Student: How does the starting design sit on its target, a type II toxin-antitoxin system PemK/MazF family toxin from Imperialibacter?

Target: MISVRKGDIVRIDFPFSDGIGTKPRPALVISNEAIHKTGDVSVVQISSKEKSDSLSLPINDADLTKALPLKSYIRIHKIFVVESEMISDVLSSLNPEKYRVVADRITQLIR

Starting 76-residue minibinder: GEEEVRRMLKTMKNFPAEVLISLAILKADLSGPRSDEEILSLRRALKKMSLEEARRAVVAAYFELMEYNRREAARQ

A model of the two together, with the target as the first chain:
Amino acid sequence: MISVRKGDIVRIDFPFSDGIGTKPRPALVISNEAIHKTGDVSVVQISSKEKSDSLSLPINDADLTKALPLKSYIRIHKIFVVESEMISDVLSSLNPEKYRVVADRITQLIR
Amino acid sequence: GEEEVRRMLKTMKNFPAEVLISLAILKADLSGPRSDEEILSLRRALKKMSLEEARRAVVAAYFELMEYNRREAARQ
């Protein structure tokens, strides 16, 4: 079982619709470690596709502990809860300063 | 105000319950230091709520954070 922390950028292996194989998707962890021990992880979608709306936050190399292979964006309205077993890798992490900015923007969605 | 609360309730009815619970916990986590037990206790309470009750809890937590931020800005 992979240990994850809030602010980690993780790989989530989603099964294909036919149940054969998986498709990996990156996501940002926004839940606390205490919750992860219960088997649930709350995440926010990450995409390499730039959007012109106000719902995408760019990730710069300076924001990361390890560079991602593609320029990536956090889709702050795309929030999911997944089982911790679906997480196959920790790809990088946001620096605390960037994590706070992102988390603040996510909570502002419900203003 | 009442108008702001109404707007927040309208926005939140588009989120499934598990997402609302995640957002409520995130807001609480941002508002100040929280122990693991405080986080787990809040999660347990929110999971027992109906969808309508969960919406109200998220609004209350959000409103409290807005009041805190207002006070901090005034202090400079």

Tutor: The binder's second helix lies across target Ile79, Ile106 and Thr107. Its third covers target Ala34 and Ile35, while its first and fourth reach target Arg111. Every structure and binding outcome here comes from computation, not experiment.

Student: Step one pairs p.Asp36Ile with p.Arg43Lys. If I only want improvements, does it qualify?

Tutor: No, predicted binding falls sharply. Asp36 originally touches target Ala34, while Arg43 rests on target Ile35 and forms a salt bridge with target Asp40. The variant has no reliable pose, and either substitution could be responsible.

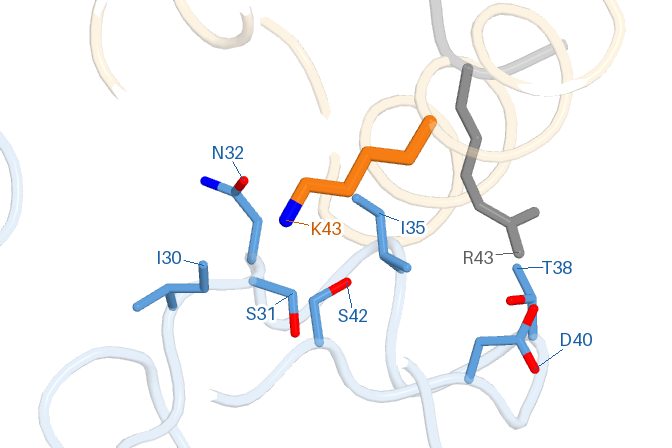
The p.Arg43Lys substitution, overlaid on the earlier pose near target Ile35 and Asp40, with the old side chain gray, the new orange and target residues blue. These views use one predicted model apiece and draw its polar contacts as dashes; the text follows the consensus of the predictions, so the two can differ.

Student: Does p.Arg43Lys alone hurt?

Tutor: Yes, predicted binding suffers badly, again without a dependable pose. Lysine keeps the charge, so arginine's broad, flat end probably matters for covering target Ile35 while reaching target Asp40.

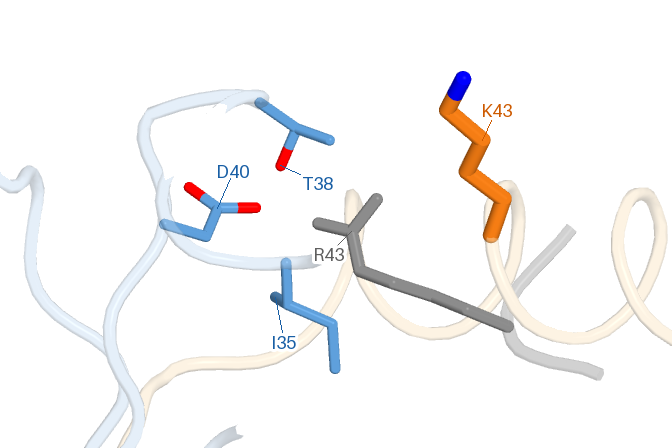
The p.Arg43Lys substitution, overlaid on the earlier pose beside target Ile35, Thr38 and Asp40.

Student: Is p.Arg7Asp with p.Leu30Phe tighter or looser?

Tutor: Looser, by prediction. Arg7 hydrogen-bonds to target Arg111's backbone, and Leu30 nestles against target Arg100, Ala103 and Thr107. Aspartate may fall short, or phenylalanine may crowd, but the uncertain pose cannot tell us.

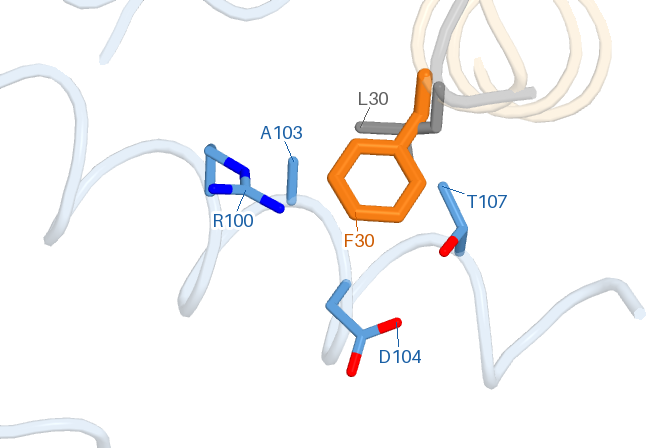
The p.Leu30Phe substitution beside target Arg100, Ala103 and Thr107.

Student: Would p.Lys13Glu be a gain or a loss?

Tutor: A large predicted gain, making this the best design so far. Neither residue steadily touches the target. Elsewhere, binder Thr11 meets target Ile110 and binder Lys27 hydrogen-bonds to target Thr107's backbone, while some packing disappears. The charge reversal may act indirectly.

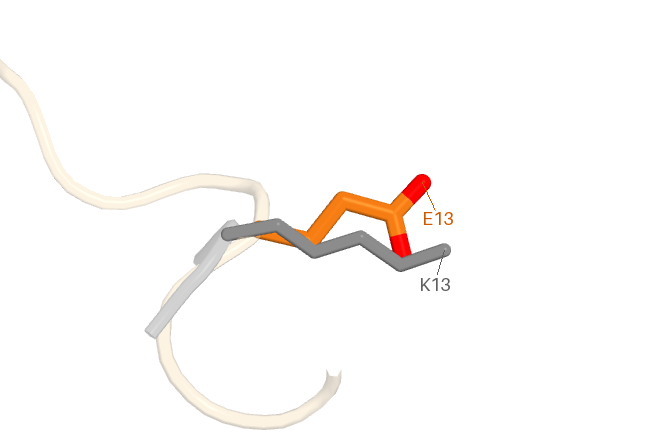
The p.Lys13Glu substitution, with no target residue close enough to draw.

Student: With Glu13 carried forward, does p.Phe15Trp help, hurt or do neither?

Tutor: It hurts greatly in the prediction. Phenylalanine in this loop lies against target Ile110, whereas tryptophan meets target Ile79, and the new Thr11 contact and Lys27 hydrogen bond vanish. In this sequence, the larger ring seems to shift the fit.

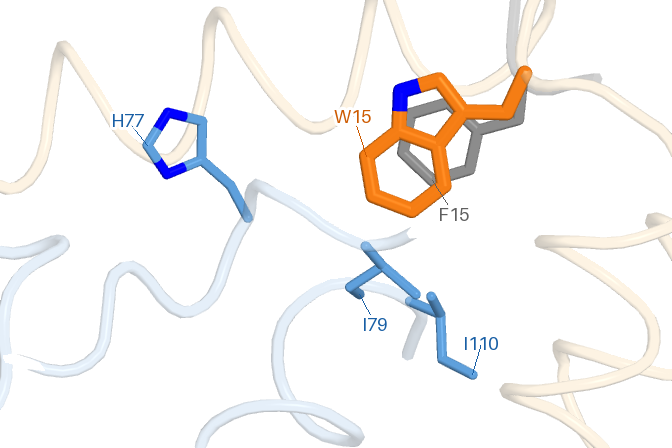
The p.Phe15Trp substitution near target His77, Ile79 and Ile110.

Student: How does predicted affinity change with p.Ile25Val?

Tutor: It falls steeply. Isoleucine presses on target Ile35, but valine, one carbon shorter, only grazes it and target Asn32. That hydrophobic contact apparently needs the extra reach.

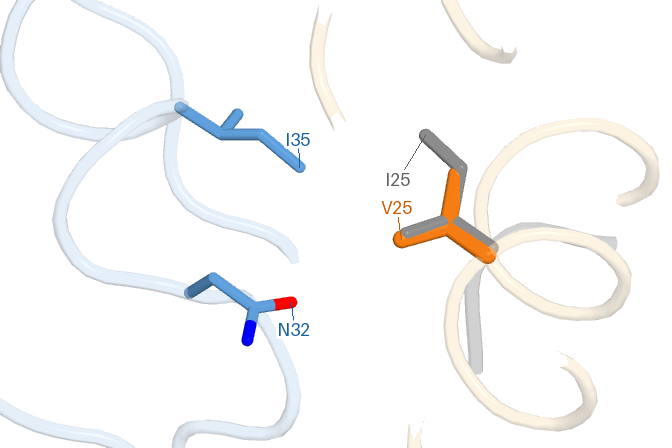
The p.Ile25Val substitution beside target Asn32 and Ile35.

Student: Does p.Asp29Leu qualify as an improvement?

Tutor: No, predicted binding drops heavily, with no trustworthy pose. Aspartate forms a salt bridge with target Lys6 and a hydrogen bond with target Asn32. Leucine can make neither, which likely explains the loss.

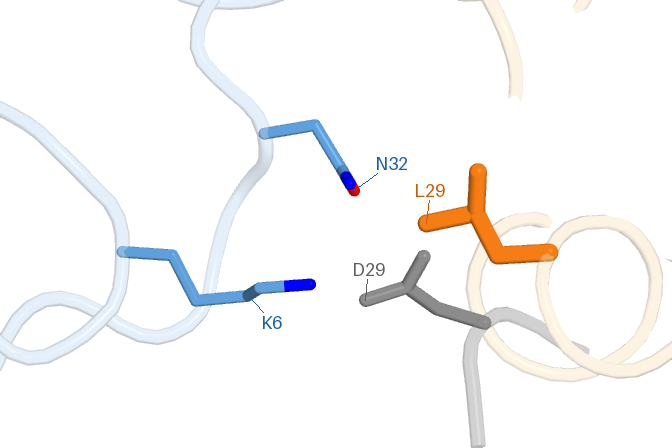
The p.Asp29Leu substitution, overlaid on the earlier pose beside target Lys6 and Asn32.

Student: Does p.Ile39Leu do any harm?

Tutor: Yes, predicted binding suffers greatly. Isoleucine touches target Asn32 and Ile35, while leucine keeps only Asn32. The two are the same size, so the position of the branch probably matters.

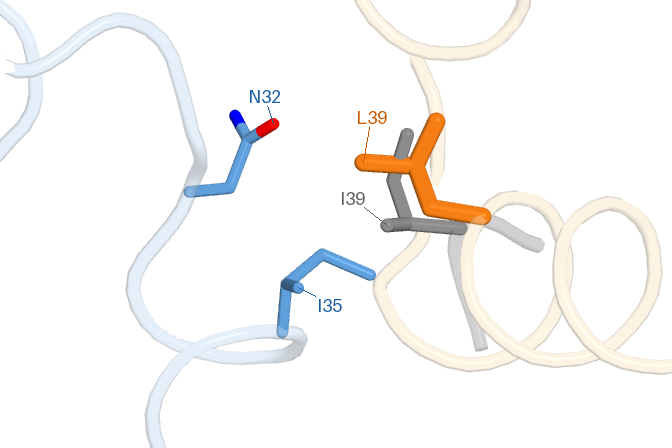
The p.Ile39Leu substitution beside target Asn32 and Ile35.

Student: Against the best design so far, is p.Leu30Val with p.Leu40Phe tighter or looser?

Tutor: Much looser, as modelled, and the pose is unreliable. Leu30 sits against target Arg100 and Ala103, and Leu40 against target Ala34. Valine might leave a gap or phenylalanine might crowd, but their effects cannot be separated.

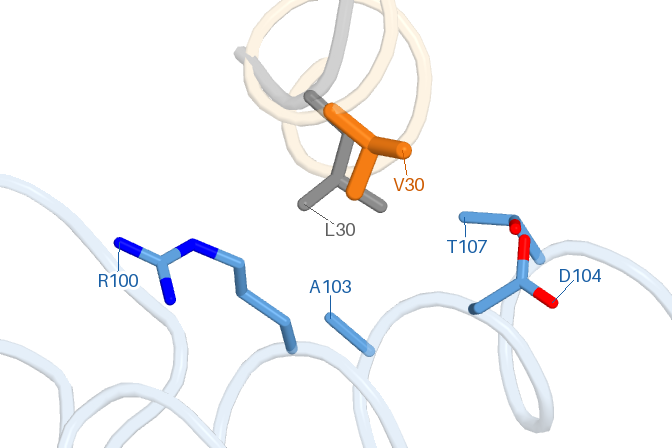
The p.Leu30Val substitution near target Arg100, Ala103 and Thr107.

Student: Is p.Met66Gln a gain or a loss?

Tutor: A predicted gain, and it joins Glu13 in the best design so far. Neither side chain makes lasting target contact, and binder Phe15 loosens from target Ile110, so the contacts don't explain the benefit.

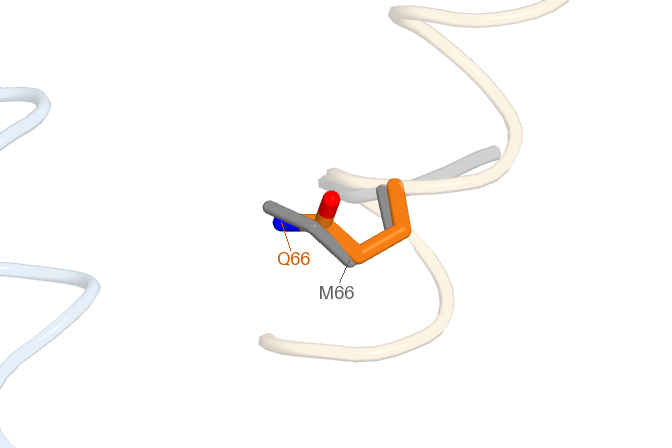
The p.Met66Gln substitution, with no target residue within drawing range.

Student: How would you rate p.Ala54Leu?

Tutor: Neutral in the prediction, so alanine stays. Neither residue engages the target from this fourth-helix position, and the extra bulk seems to buy nothing.

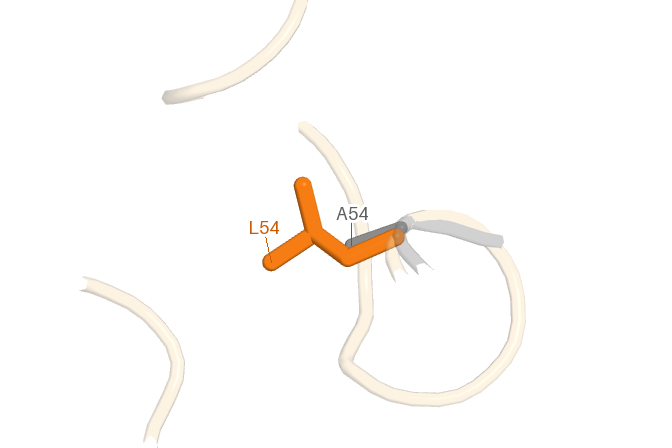
The p.Ala54Leu substitution, with no target residue near enough to show.

Student: What happens to predicted affinity with p.Leu65Lys?

Tutor: It plunges. Leucine leans on target Thr107, whereas lysine finds no steady partner, and binder Asn69 loses its hydrogen bond to target Arg100. A positive charge near that arginine may compound the lost packing.

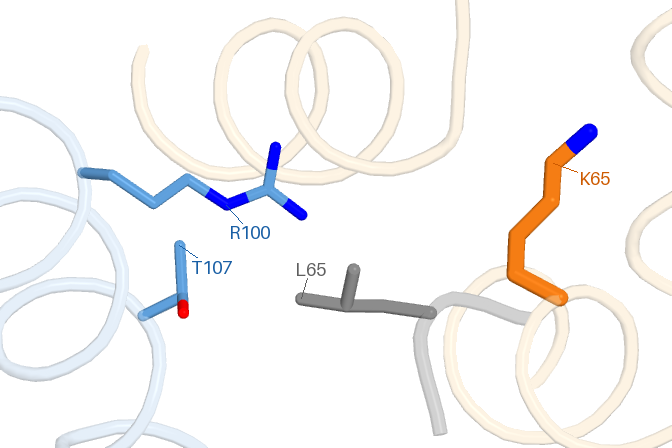
The p.Leu65Lys substitution near target Arg100 and Thr107.

Student: Does p.Phe15Trp together with p.Lys27Met qualify as an improvement?

Tutor: It does; predicted binding rises, and both enter the best design so far. Trp15 settles on target Ile110, which Phe15 now only brushes. Met27 keeps lysine's contact with target Thr107, without the charge. Binder Asp36 also gains a salt bridge to target Lys37. Given tryptophan's earlier loss, its effect may depend on the surrounding sequence, and neither substitution gets sole credit.

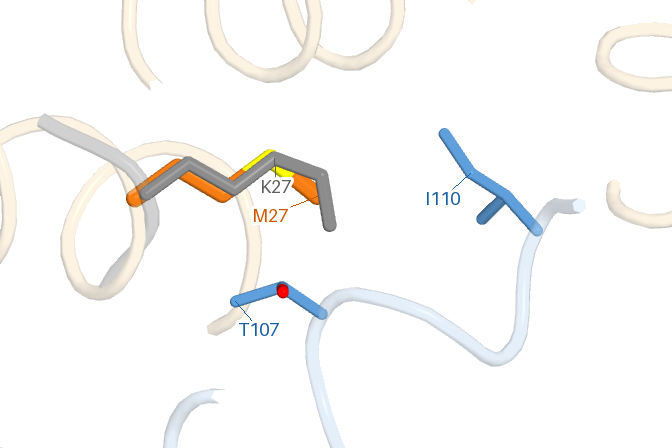
The p.Lys27Met substitution beside target Thr107 and Ile110.

Student: Does p.Glu18Asp with p.Ile39Val hurt?

Tutor: No, the pair is predicted to be essentially neutral, and isn't kept. Asp18 still touches target Val81. Val39 gives up target Ala34 but holds Asn32 and Ile35. Valine branches where isoleucine does, which may preserve the Ile35 contact that leucine loses.

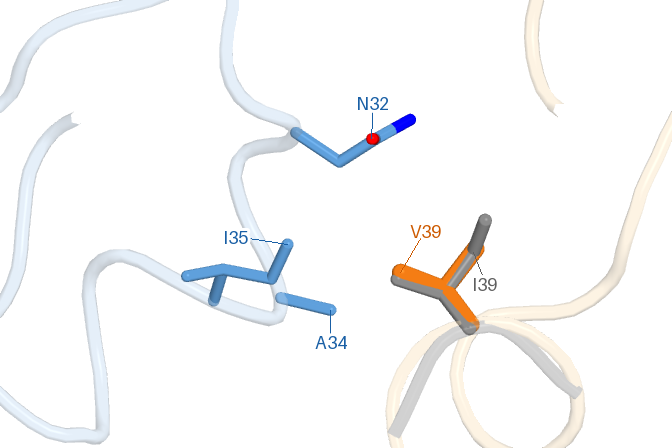
The p.Ile39Val substitution beside target Asn32, Ala34 and Ile35.

Student: Is p.Arg43Tyr tighter or looser?

Tutor: Neither; predicted affinity is about the same, so arginine stays. Tyrosine drops the contact with target Thr38, but still covers target Ile35 and replaces the salt bridge to target Asp40 with a hydrogen bond. A flat group with a hydrogen-bond donor apparently matters more than charge.

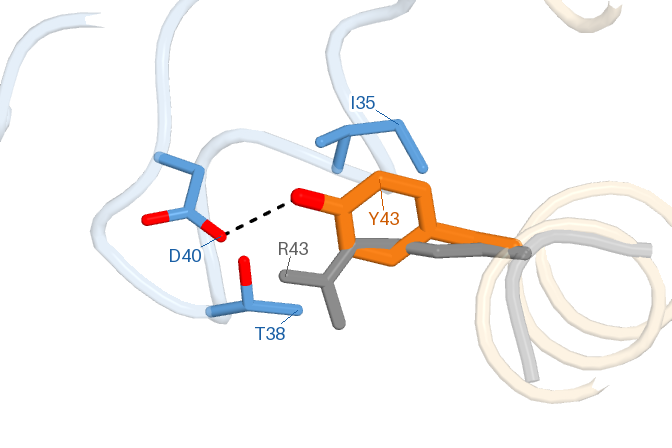
The p.Arg43Tyr substitution beside target Ile35, Thr38 and Asp40.

Student: Would p.Trp15Ile be a gain or a loss?

Tutor: Neither, by prediction, and tryptophan remains. Isoleucine loses hold of target Ile110, but binder Thr11 and Met27 now touch that residue. They may compensate, making the ring dispensable.

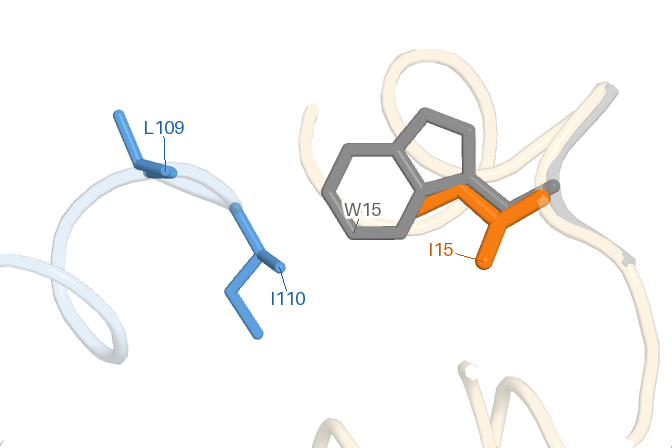
The p.Trp15Ile substitution near target Leu109 and Ile110.

Student: And your rating of p.Met8Phe?

Tutor: Neutral as computed, so it isn't adopted. Phenylalanine keeps methionine's contact with target Ile110 and adds target Arg111. Either hydrophobic side chain seems adequate.

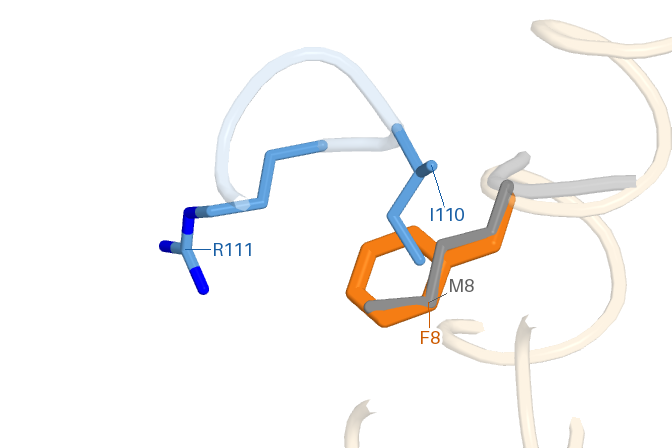
The p.Met8Phe substitution beside target Ile110 and Arg111.

Student: How does predicted affinity respond to p.Leu23Glu?

Tutor: It falls sharply, and no convincing pose emerges. Leucine lies against target Ile106, in a patch rich in isoleucines. Burying a negative charge there is probably costly.

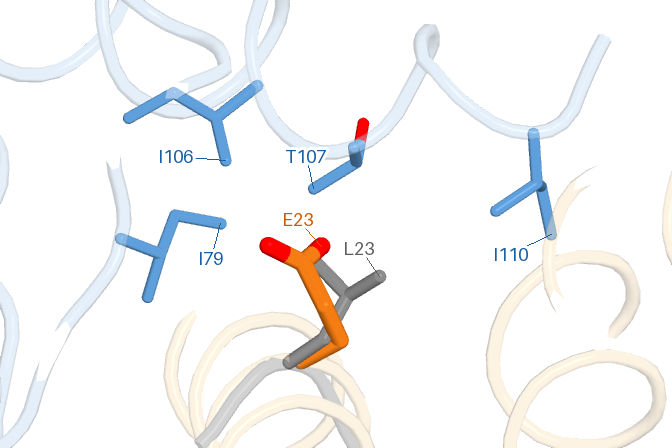
The p.Leu23Glu substitution, overlaid on the earlier pose among target Ile79, Ile106, Thr107 and Ile110.

Student: Does p.Glu4Asp qualify as an improvement?

Tutor: No, predicted binding is flat, so glutamate stays. Both acids form a salt bridge with target Arg111, suggesting that either length serves.

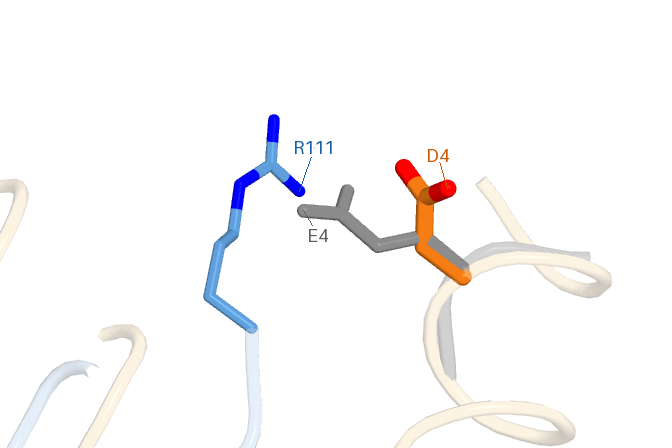
The p.Glu4Asp substitution beside target Arg111.

Student: Which design is best overall?

Tutor: The one carrying p.Lys13Glu, p.Phe15Trp, p.Lys27Met and p.Met66Gln. It is predicted to bind far better than the start, with a confidently modelled interface.

Final sequence: GEEEVRRMLKTMENWPAEVLISLAILMADLSGPRSDEEILSLRRALKKMSLEEARRAVVAAYFELQEYNRREAARQ

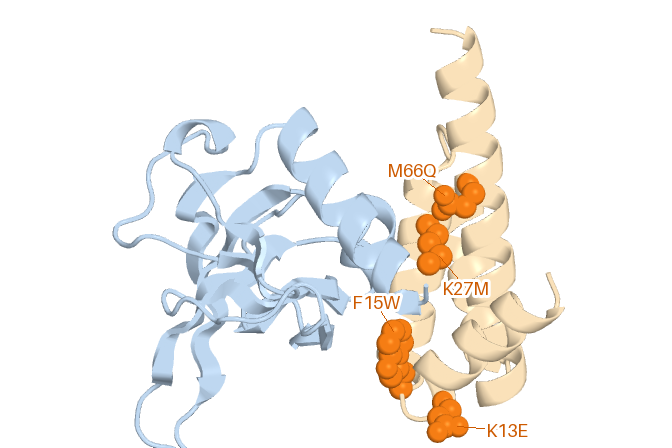
The final complex, with the target pale blue, the binder pale orange and side chains that differ from the start as orange spheres.

Student: So what does this target want from a binder?

Tutor: The predictions favor hydrophobic cover for target Ile106, Thr107 and Ile110, supplied by binder Met8, Met12, Leu23, Leu26, Met27 and Leu65, with Leu30 against target Arg100 and Ala103. Around target Ile35, they favor isoleucine at binder position 25 and isoleucine, or perhaps valine, at 39.

The preferred polar partners are binder Asp29 for target Lys6 and Asn32, and arginine or tyrosine at 43 for target Asp40. Either acid at 4 suits target Arg111. Away from direct contact, binder Glu13 and Gln66 are favored for unclear reasons, while position 15 seems to depend on context.

The predictions argue against glutamate at binder position 23, lysine at 65 and leucine at 29. They also disfavor some seemingly conservative substitutions: valine at 25, leucine at 39 and lysine at 43.